Scientist: The target is an anti-sigma factor from Actinomycetes: MRIDQCRDVVELATAYLEDALPPEEARAVEAHLAGCPGCTTYVDQMRRTVRELGSLEDDPLPAEVRTALLEALRDRRRTT

The starting nanobody, numbered sequentially along its chain, is: QVQLVESGGGLVQAGGSLRLSCAASGRTSSIKVMGWFRQAPGKEREFVAAIGWRTGATYYADSVKGRFTISRDNAKNTVYLQMNSLKPEDTAVYYCAAQDLAGLVGSEEYYDYWGQGTQVTVSS

The predicted pose of the binder on its target:
């Protein structure tokens, strides 16, 4: 699989952050992020938001909640 | 919190092999990526290899491709670095590191936990 466009990263960011992508897709996202500061900034903002919300508790956010938050951030990006 | 402990370092002749281990303990269920960095005297710490904990995706620095192999044993919460065809320039302190959420494997800023390091010395 090739990652040619930033919108492909938006679709895959949640699974990438959770280490849930098949190896070839994970490497493709990794390669794209290394060459694209904009996508790296976007994924970093998602990561930071999840960590900040999780820090309100002593435990990490439940996986379902974390996934829902990452998807909501992705959807917001798509509509703006 | 997560603790990482490296082992397996030592002195080896050029062309030889070593296997490093890194055992994780604590809240290890949150780990997404484990990796290895190394720091030679007078140099900045550099990325060596990483592996995705759930999927097994592997990543290598160009300088070690074909010579080093990273692997994992999820049941033991341990990652391994098999180092073959060692060269004097591989001499360094090797650090194990882990990411809670996946990020760029080559950038230290994305690693949340670090081990104490293990010395590898390759003699000519």
């Amino acid at each position: 699989m090739r990652i040619d466009q930033c919108r492909d990263v938006v679709e895959l960011a949640t699974a990438y952050l959770e280490d849930a992508l098949p190896p070839e897709e994970a490497r493709a996202v990794e390669a794209h992020l290394a060459g694209c500061p904009g996508c790296t900034t976007y994924v970093d903002q998602m990561r930071r938001t999840v960590r900040e919300l999780g820090s309100l508790e002593d435990d990490p956010l439940p996986a379902e909640v974390r996934t829902a938050l990452l998807e909501a951030l992705r959807d917001r990006r798509r509509t703006t | 919190q997560v603790q990482l402990v490296e082992s397996g370092g030592g002195l080896v002749q050029a062309g030889g092999s070593l296997r490093l281990s890194c055992a994780a303990s604590g809240r290890t269920s949150s780990i997404k990526v484990m990796g290895w960095f190394r720091q030679a005297p007078g140099k900045e710490r550099e990325f060596v290899a990483a592996i995705g904990w759930r999927t097994g995706a592997t990543y290598y620095a160009d300088s070690v491709k074909g010579r080093f192999t990273i692997s994992r044993d999820n049941a033991k919460n341990t990652v391994y670095l098999q180092m073959n065809s060692l060269k004097p320039e591989d001499t360094a302190v090797y650090y194990c590191a882990a990411q809670d959420l996946a990020g760029l494997v080559g950038s230290e800023e994305y690693y949340d936990y670090w081990g104490q390091g293990t010395q590898v010395t390759v003699s000519s």

No binder here has been made or tested, so all structures and binding effects are predictions.

Round 1 is R27L+G103K+L104M. In CDR1, Arg27 forms a salt bridge with target Asp59. In CDR3, Gly103's backbone hydrogen-bonds to target Tyr16, and Leu104 rests against target Glu30 and Leu33. What happens?

Colleague: Predicted affinity falls sharply, and no reliable binding arrangement emerges. Losing the salt bridge may contribute, but the edits can't be separated.

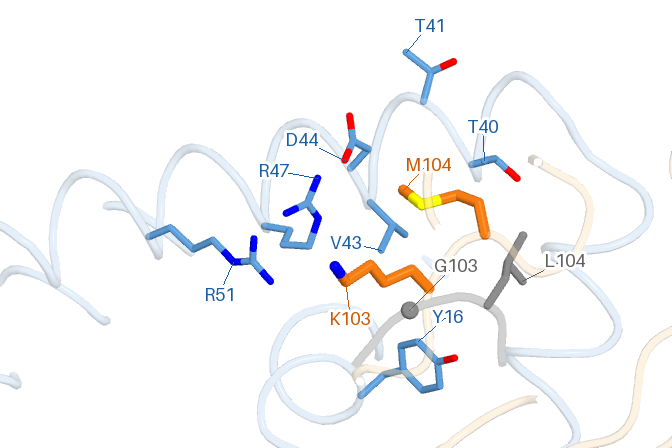
L104M and G103K near target Tyr16, Asp44 and Arg47, with old side chains gray, new ones orange and target residues blue. The close-ups each come from a single predicted structure, whose polar contacts are dashed; the text counts only contacts that most of the models share.

Scientist: Back on the starting design, what about K32R+T58L? Lys32 lies against target Glu18 and Asp19, near the like-charged Arg66. Thr58, in CDR2, grazes target Arg27.

Colleague: The modelled interface improves, making this the working design. Arg32 adds a salt bridge and a hydrogen bond to target Glu18, and binder Arg54 also pairs with that glutamate. Leu58 remains peripheral, so arginine's reach into the acidic patch is the likelier cause, though it isn't isolated.

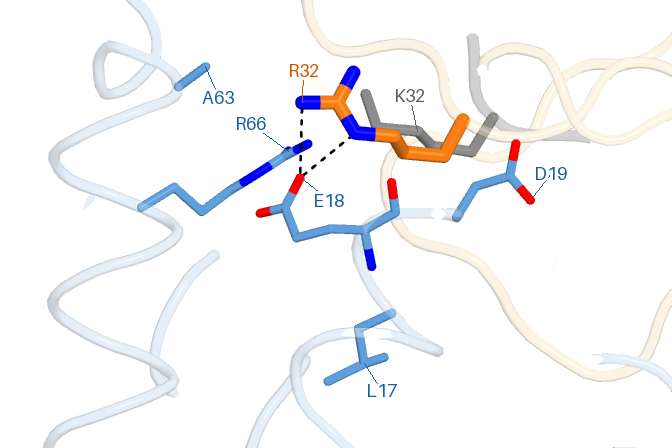
K32R beside target Glu18, Asp19 and Arg66.

Scientist: Next is T55P+D100K. Thr55 hydrogen-bonds to target Asp19 and touches Ala20, while Asp100 forms a salt bridge with target Arg66.

Colleague: This is predicted to be very harmful, and the model can't place the binder convincingly. Proline has no hydrogen-bond donor, and lysine puts a positive charge near an arginine. Either could matter.

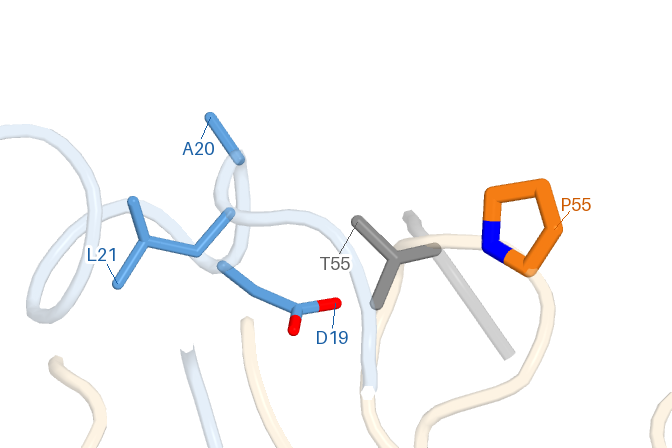
T55P overlaid on the earlier pose, beside target Asp19 and Ala20.

Scientist: And R54K+A102V+G103S? Arg54 binds target Glu18 and Asp19. Ala102 nestles against target Tyr16 and Leu17, bonding backbone to backbone with the latter, and Gly103 bonds to that tyrosine.

Colleague: Predicted affinity decreases steeply, with no trustworthy complex. Branched valine may crowd the backbone pairing, or lysine may lose arginine's hydrogen bonds.

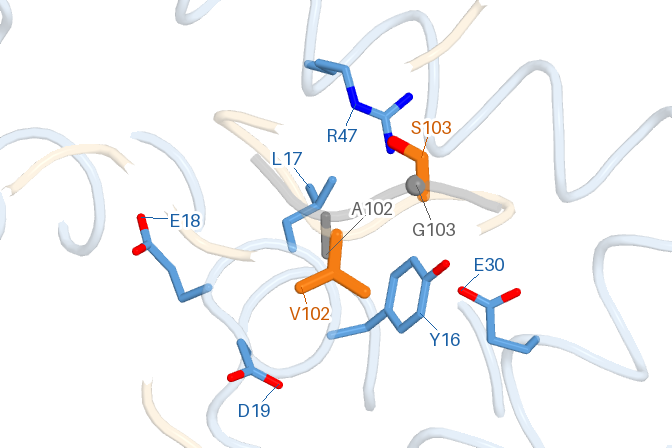
A102V and G103S overlaid on the earlier pose, near target Tyr16 and Leu17.

Scientist: A102W+G103N changes the same two CDR3 residues at target Tyr16 and Leu17. How does it fare?

Colleague: The modelled interface deteriorates badly, again without a dependable pose. Position 102 may have little room, although both rounds that enlarge it also alter Gly103.

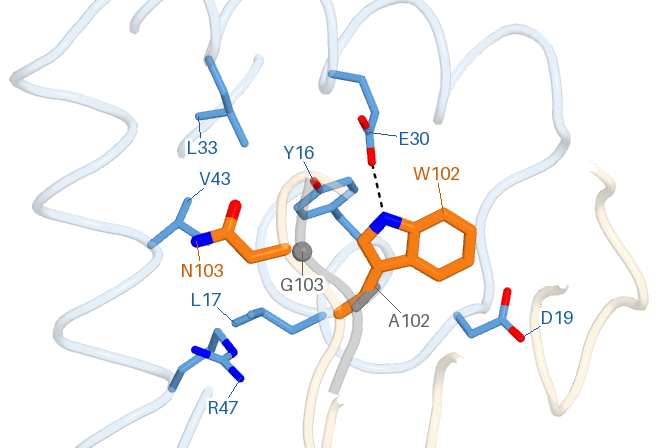
A102W and G103N near target Tyr16, Leu17 and Arg47.

Scientist: Then G52F+G103F+G106A. Gly52 just brushes target Asp19, Gly103 has its backbone bond to target Tyr16, and Gly106 makes no lasting contact.

Colleague: Predicted affinity rises, and all three edits join the working design. Phe52 covers target Tyr16 and Asp19. Phe103 lies against target Leu33, Thr40, Val43, Asp44 and Arg47, while Ala106 stays clear. The rings probably fill space the glycines left empty, outweighing a few lost contacts, including binder Tyr110's hydrogen bond to target Asp44.

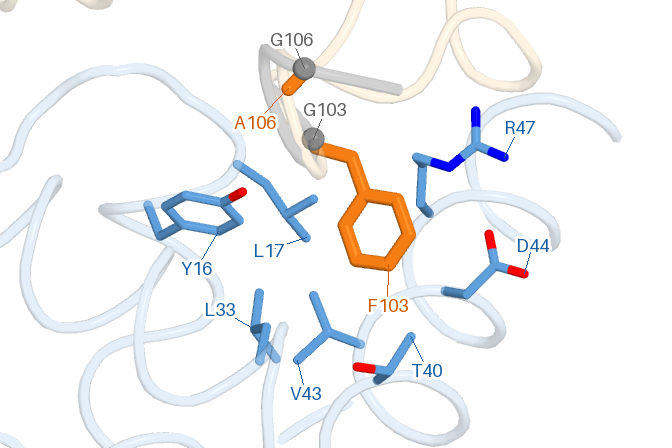
G103F and G106A, with target Leu33, Thr40, Val43 and Arg47.

Scientist: What does F52K+A57F do? Phe52 sits on target Tyr16 and Asp19, and Ala57 on target Pro23.

Colleague: It is expected to reduce affinity greatly. Lys52 gains salt bridges to target Asp19 and Glu30 but leaves Tyr16. Phe57 reaches target Arg27, and binder Thr55 loses its packing. The new charge pairs seem not to repay the lost fit.

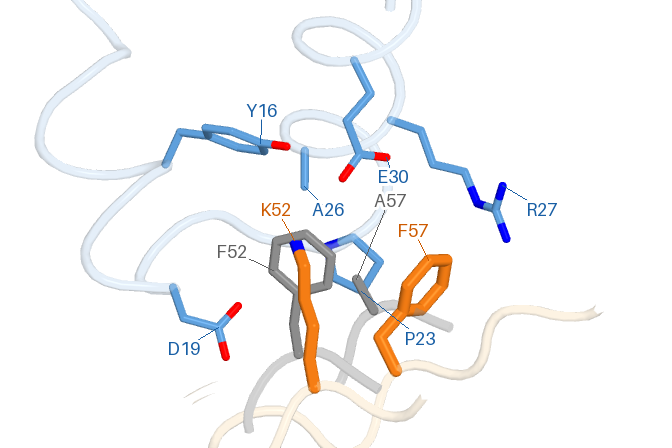
F52K and A57F near target Tyr16, Asp19, Pro23 and Glu30.

Scientist: How about R27T+F52R? Binder Arg27 pairs with target Asp59 and touches Pro60, and Phe52 has the same partners as before.

Colleague: Predicted affinity decreases. Thr27 keeps the proline contact but loses the salt bridge. Arg52 bonds to target Tyr16, Asp19 and Glu30, yet the cost of stripping water from its charge may cancel those gains.

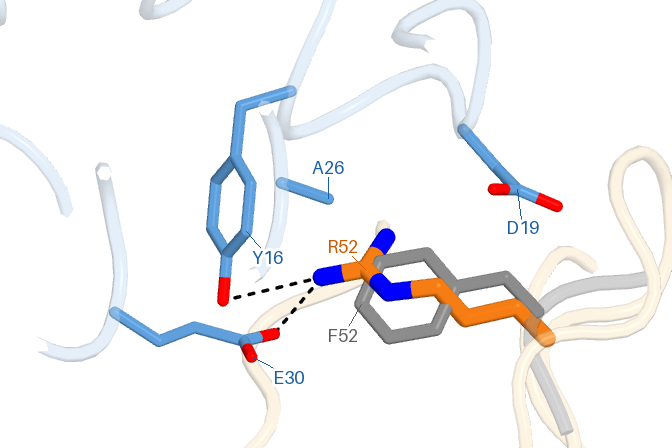
F52R among target Tyr16, Asp19 and Glu30.

Scientist: Now D100P+L101F+L104A. Asp100 engages target Arg51 and Arg66. Leu101 sits among target Leu17, Glu18, Arg47 and Arg66. Leu104 touches target Leu33, with backbone bonds to Tyr16 and Glu30.

Colleague: Predicted affinity plummets, leaving no credible pose. Constraining the backbone, enlarging one leucine and trimming another could each upset CDR3.

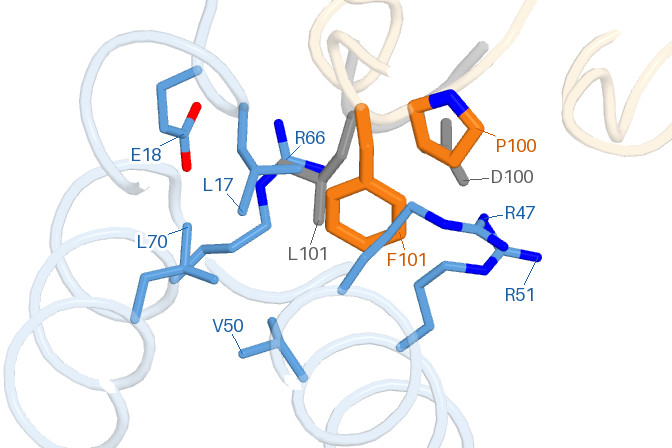
L101F and D100P overlaid on the earlier pose, near target Leu17, Arg51 and Arg66.

Scientist: What of F52R+F103Y? These are the rings on target Tyr16 and Asp19, and on the patch around target Leu33 and Val43.

Colleague: The pair is predicted to be harmful. Arg52 forms its salt bridges again. Tyr103 hydrogen-bonds to target Thr40's backbone but loses Leu33. Every design with a positive residue at 52 trails the phenylalanine version, suggesting that packing matters more there, though other edits always come along.

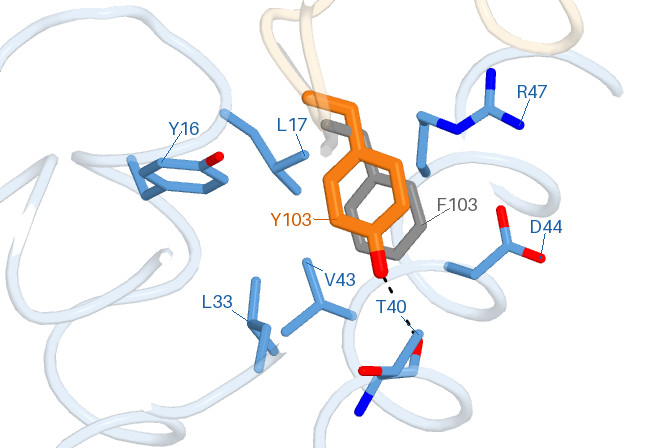
F103Y near target Leu33, Thr40 and Val43.

Scientist: Next, S30N+Y59I. Ser30's backbone bonds to target Arg66. Tyr59 bonds to the backbone of target Ala26 and Arg27, and lies against Arg27 and Glu30.

Colleague: This is expected to enhance affinity, and the working design takes both edits. Asn30 bonds to target Leu61's backbone instead, Ile59 keeps the packing without the hydrogen bonds, and binder Phe103 now reaches target Leu17. The fit may be snugger, but the contacts don't clearly explain the gain.

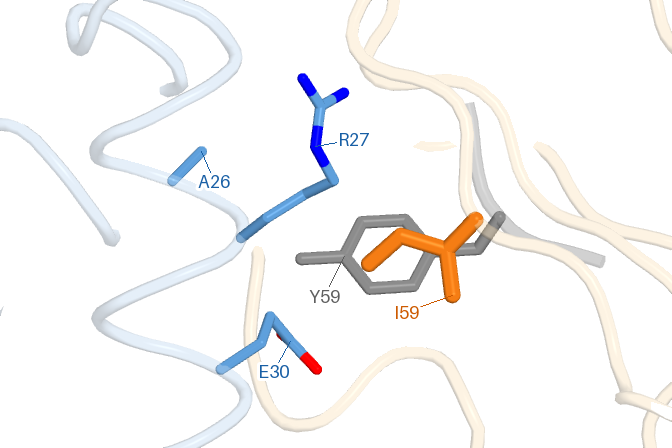
Y59I beside target Ala26, Arg27 and Glu30.

Scientist: And T55H+L104G? Thr55 hydrogen-bonds to target Asp19 and touches Ala20, while Leu104's side chain meets target Leu33.

Colleague: The modelled interface deteriorates severely. His55 contacts target Ala20 and Leu21 but gives up Asp19. Gly104 keeps the backbone bonds but loses the leucine contact. Binder Arg27's salt bridge disappears too, so the binder probably loosens broadly.

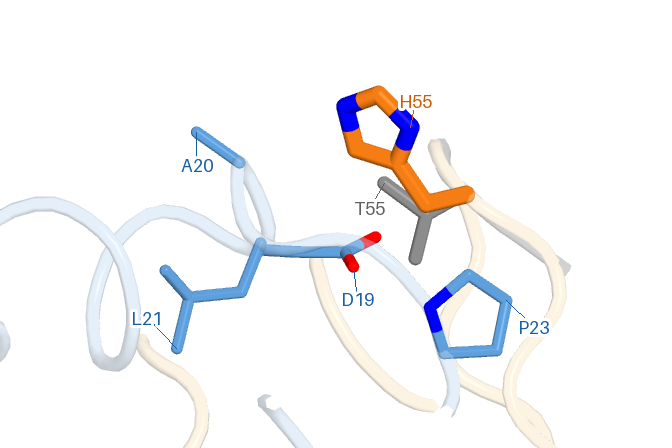
T55H near target Asp19, Ala20 and Leu21.

Scientist: What about R27S+L101I+Y110L? Binder Arg27 holds target Asp59 and Pro60. Leu101 contacts target Leu17, Arg47, Val50 and Arg66, and Tyr110 leans on target Arg47.

Colleague: Predicted affinity falls. Ser27 loses both partners, and Leu110 hardly reaches the arginine. Ile101 retains its contacts and adds target Arg51, so the other two edits are likelier causes.

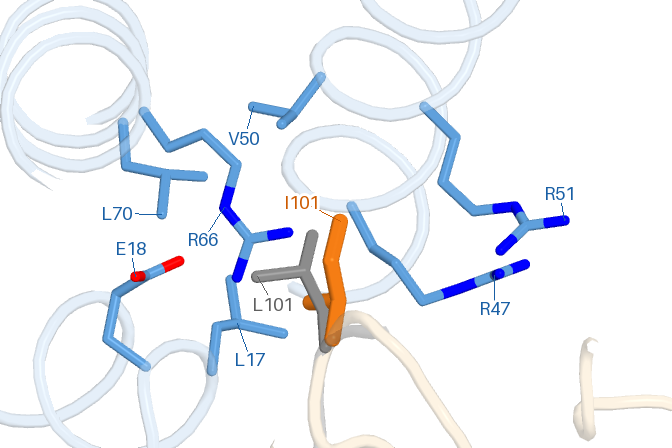
L101I among target Leu17, Arg47, Val50 and Arg66.

Scientist: Then N30S+L101S+D112N. Asn30 bonds to target Leu61, Leu101 sits between target Leu17 and Val50, and Asp112 pairs with target Arg51.

Colleague: A large loss of affinity is predicted, with no settled pose. Earlier designs bind in the model with Ser30, which points toward the lost hydrophobic side chain or the lost charge.

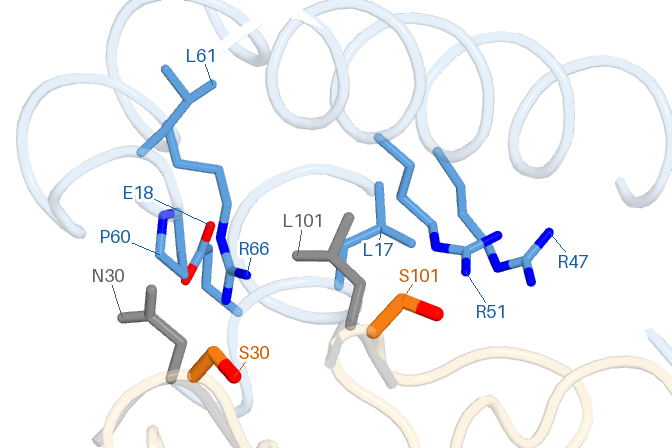
L101S and N30S overlaid on the earlier pose, near target Leu17, Leu61 and Arg66.

Scientist: How does V105I+Y110N do? Val105 touches target Glu30 and bonds to it through the backbone. Tyr110 lies on target Arg47.

Colleague: Predicted affinity decreases. Ile105 preserves valine's contacts, whereas Asn110 only skims the arginine. Both replacements at 110 weaken that contact, suggesting the broad ring is useful.

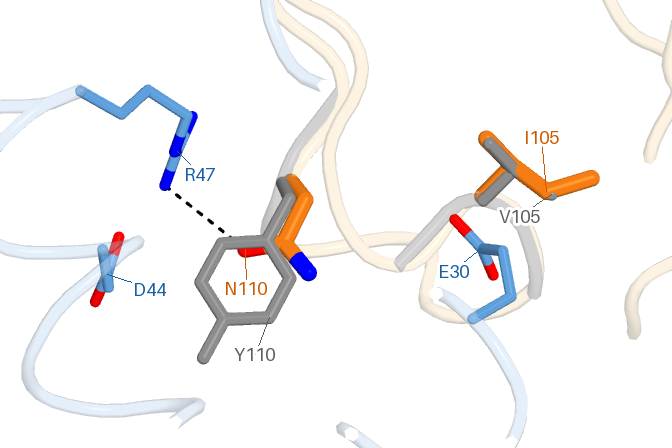
V105I and Y110N near target Glu30 and Arg47.

Scientist: And D100E+L104K? Asp100's backbone bonds to target Arg66. Leu104 touches target Leu33, with backbone bonds to Tyr16 and Glu30.

Colleague: It is predicted to be harmless but no advance, so the working design stands. Lys104 keeps those contacts and adds target Thr40, its carbon chain perhaps standing in for leucine. Glu100 and binder Asn30 lose their hydrogen bonds, which may offset any gain.

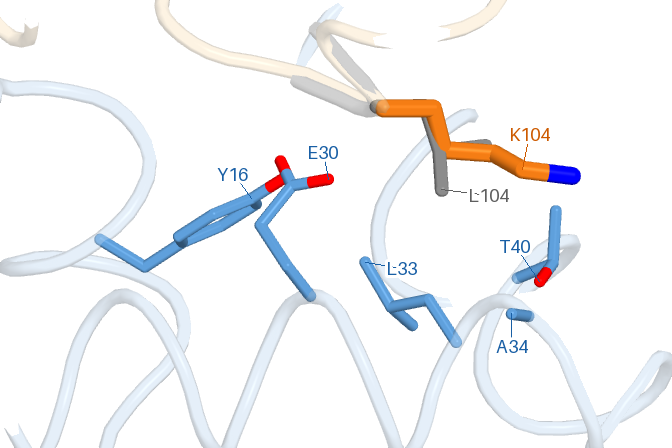
L104K near target Glu30, Leu33 and Thr40.

Scientist: What happens with R27Y+L101K? Binder Arg27 pairs with target Asp59, and Leu101 sits among target Leu17, Val50, Arg47 and Arg66.

Colleague: Predicted affinity falls steeply, and no convincing complex forms. The salt bridge is removed, and lysine probably suits neither the hydrophobic residues nor the arginines around it.

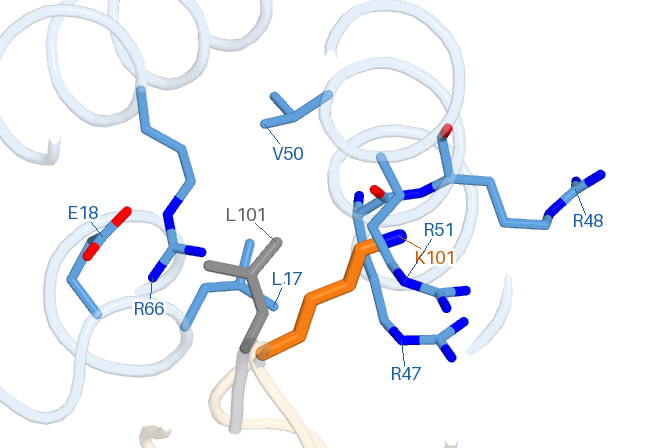
L101K overlaid on the earlier pose, near target Leu17, Arg47, Val50 and Arg66.

Scientist: Which design comes out best overall?

Colleague: The one carrying S30N+K32R+G52F+T58L+Y59I+G103F+G106A. It is predicted to bind far better than the start, with moderate confidence in the modelled interface. Its sequence is: QVQLVESGGGLVQAGGSLRLSCAASGRTSNIRVMGWFRQAPGKEREFVAAIFWRTGALIYADSVKGRFTISRDNAKNTVYLQMNSLKPEDTAVYYCAAQDLAFLVASEEYYDYWGQGTQVTVSS

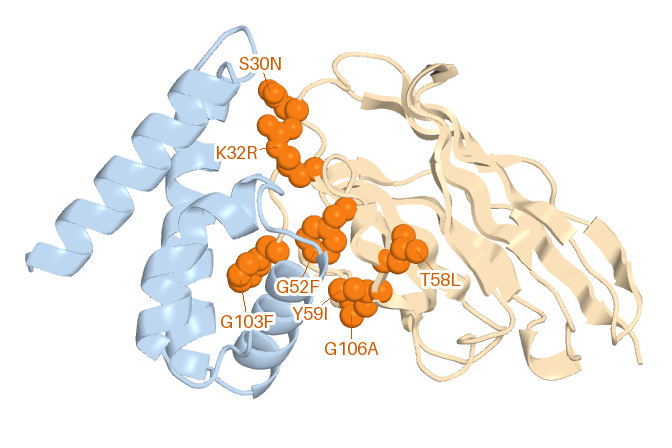
The final complex, with the target pale blue, the binder pale orange and changed side chains as orange spheres.

Scientist: So what does this target want from a binder?

Colleague: Edits always came in groups, so individual preferences are inferred. The predictions favor a hydrophobic CDR3 core: leucine at 101 against target Leu17 and Val50, small alanine at 102, and phenylalanine at 103 against target Leu33 and Val43. Position 104 seems to need enough length to reach target Leu33, and Tyr110 covers target Arg47.

In CDR2, they favor phenylalanine at 52 over target Tyr16, with isoleucine serving at 59. Binder Arg32, Arg54 and Thr55 hold the target's acidic Glu18 and Asp19. At the edges, binder Arg27 pairs with target Asp59, and binder Asp112 with target Arg51.

They disfavor positive charge at 52, polar residues at 101, bulk at 102, stripping the side chain at 104, and replacing Arg27, Thr55 or Tyr110.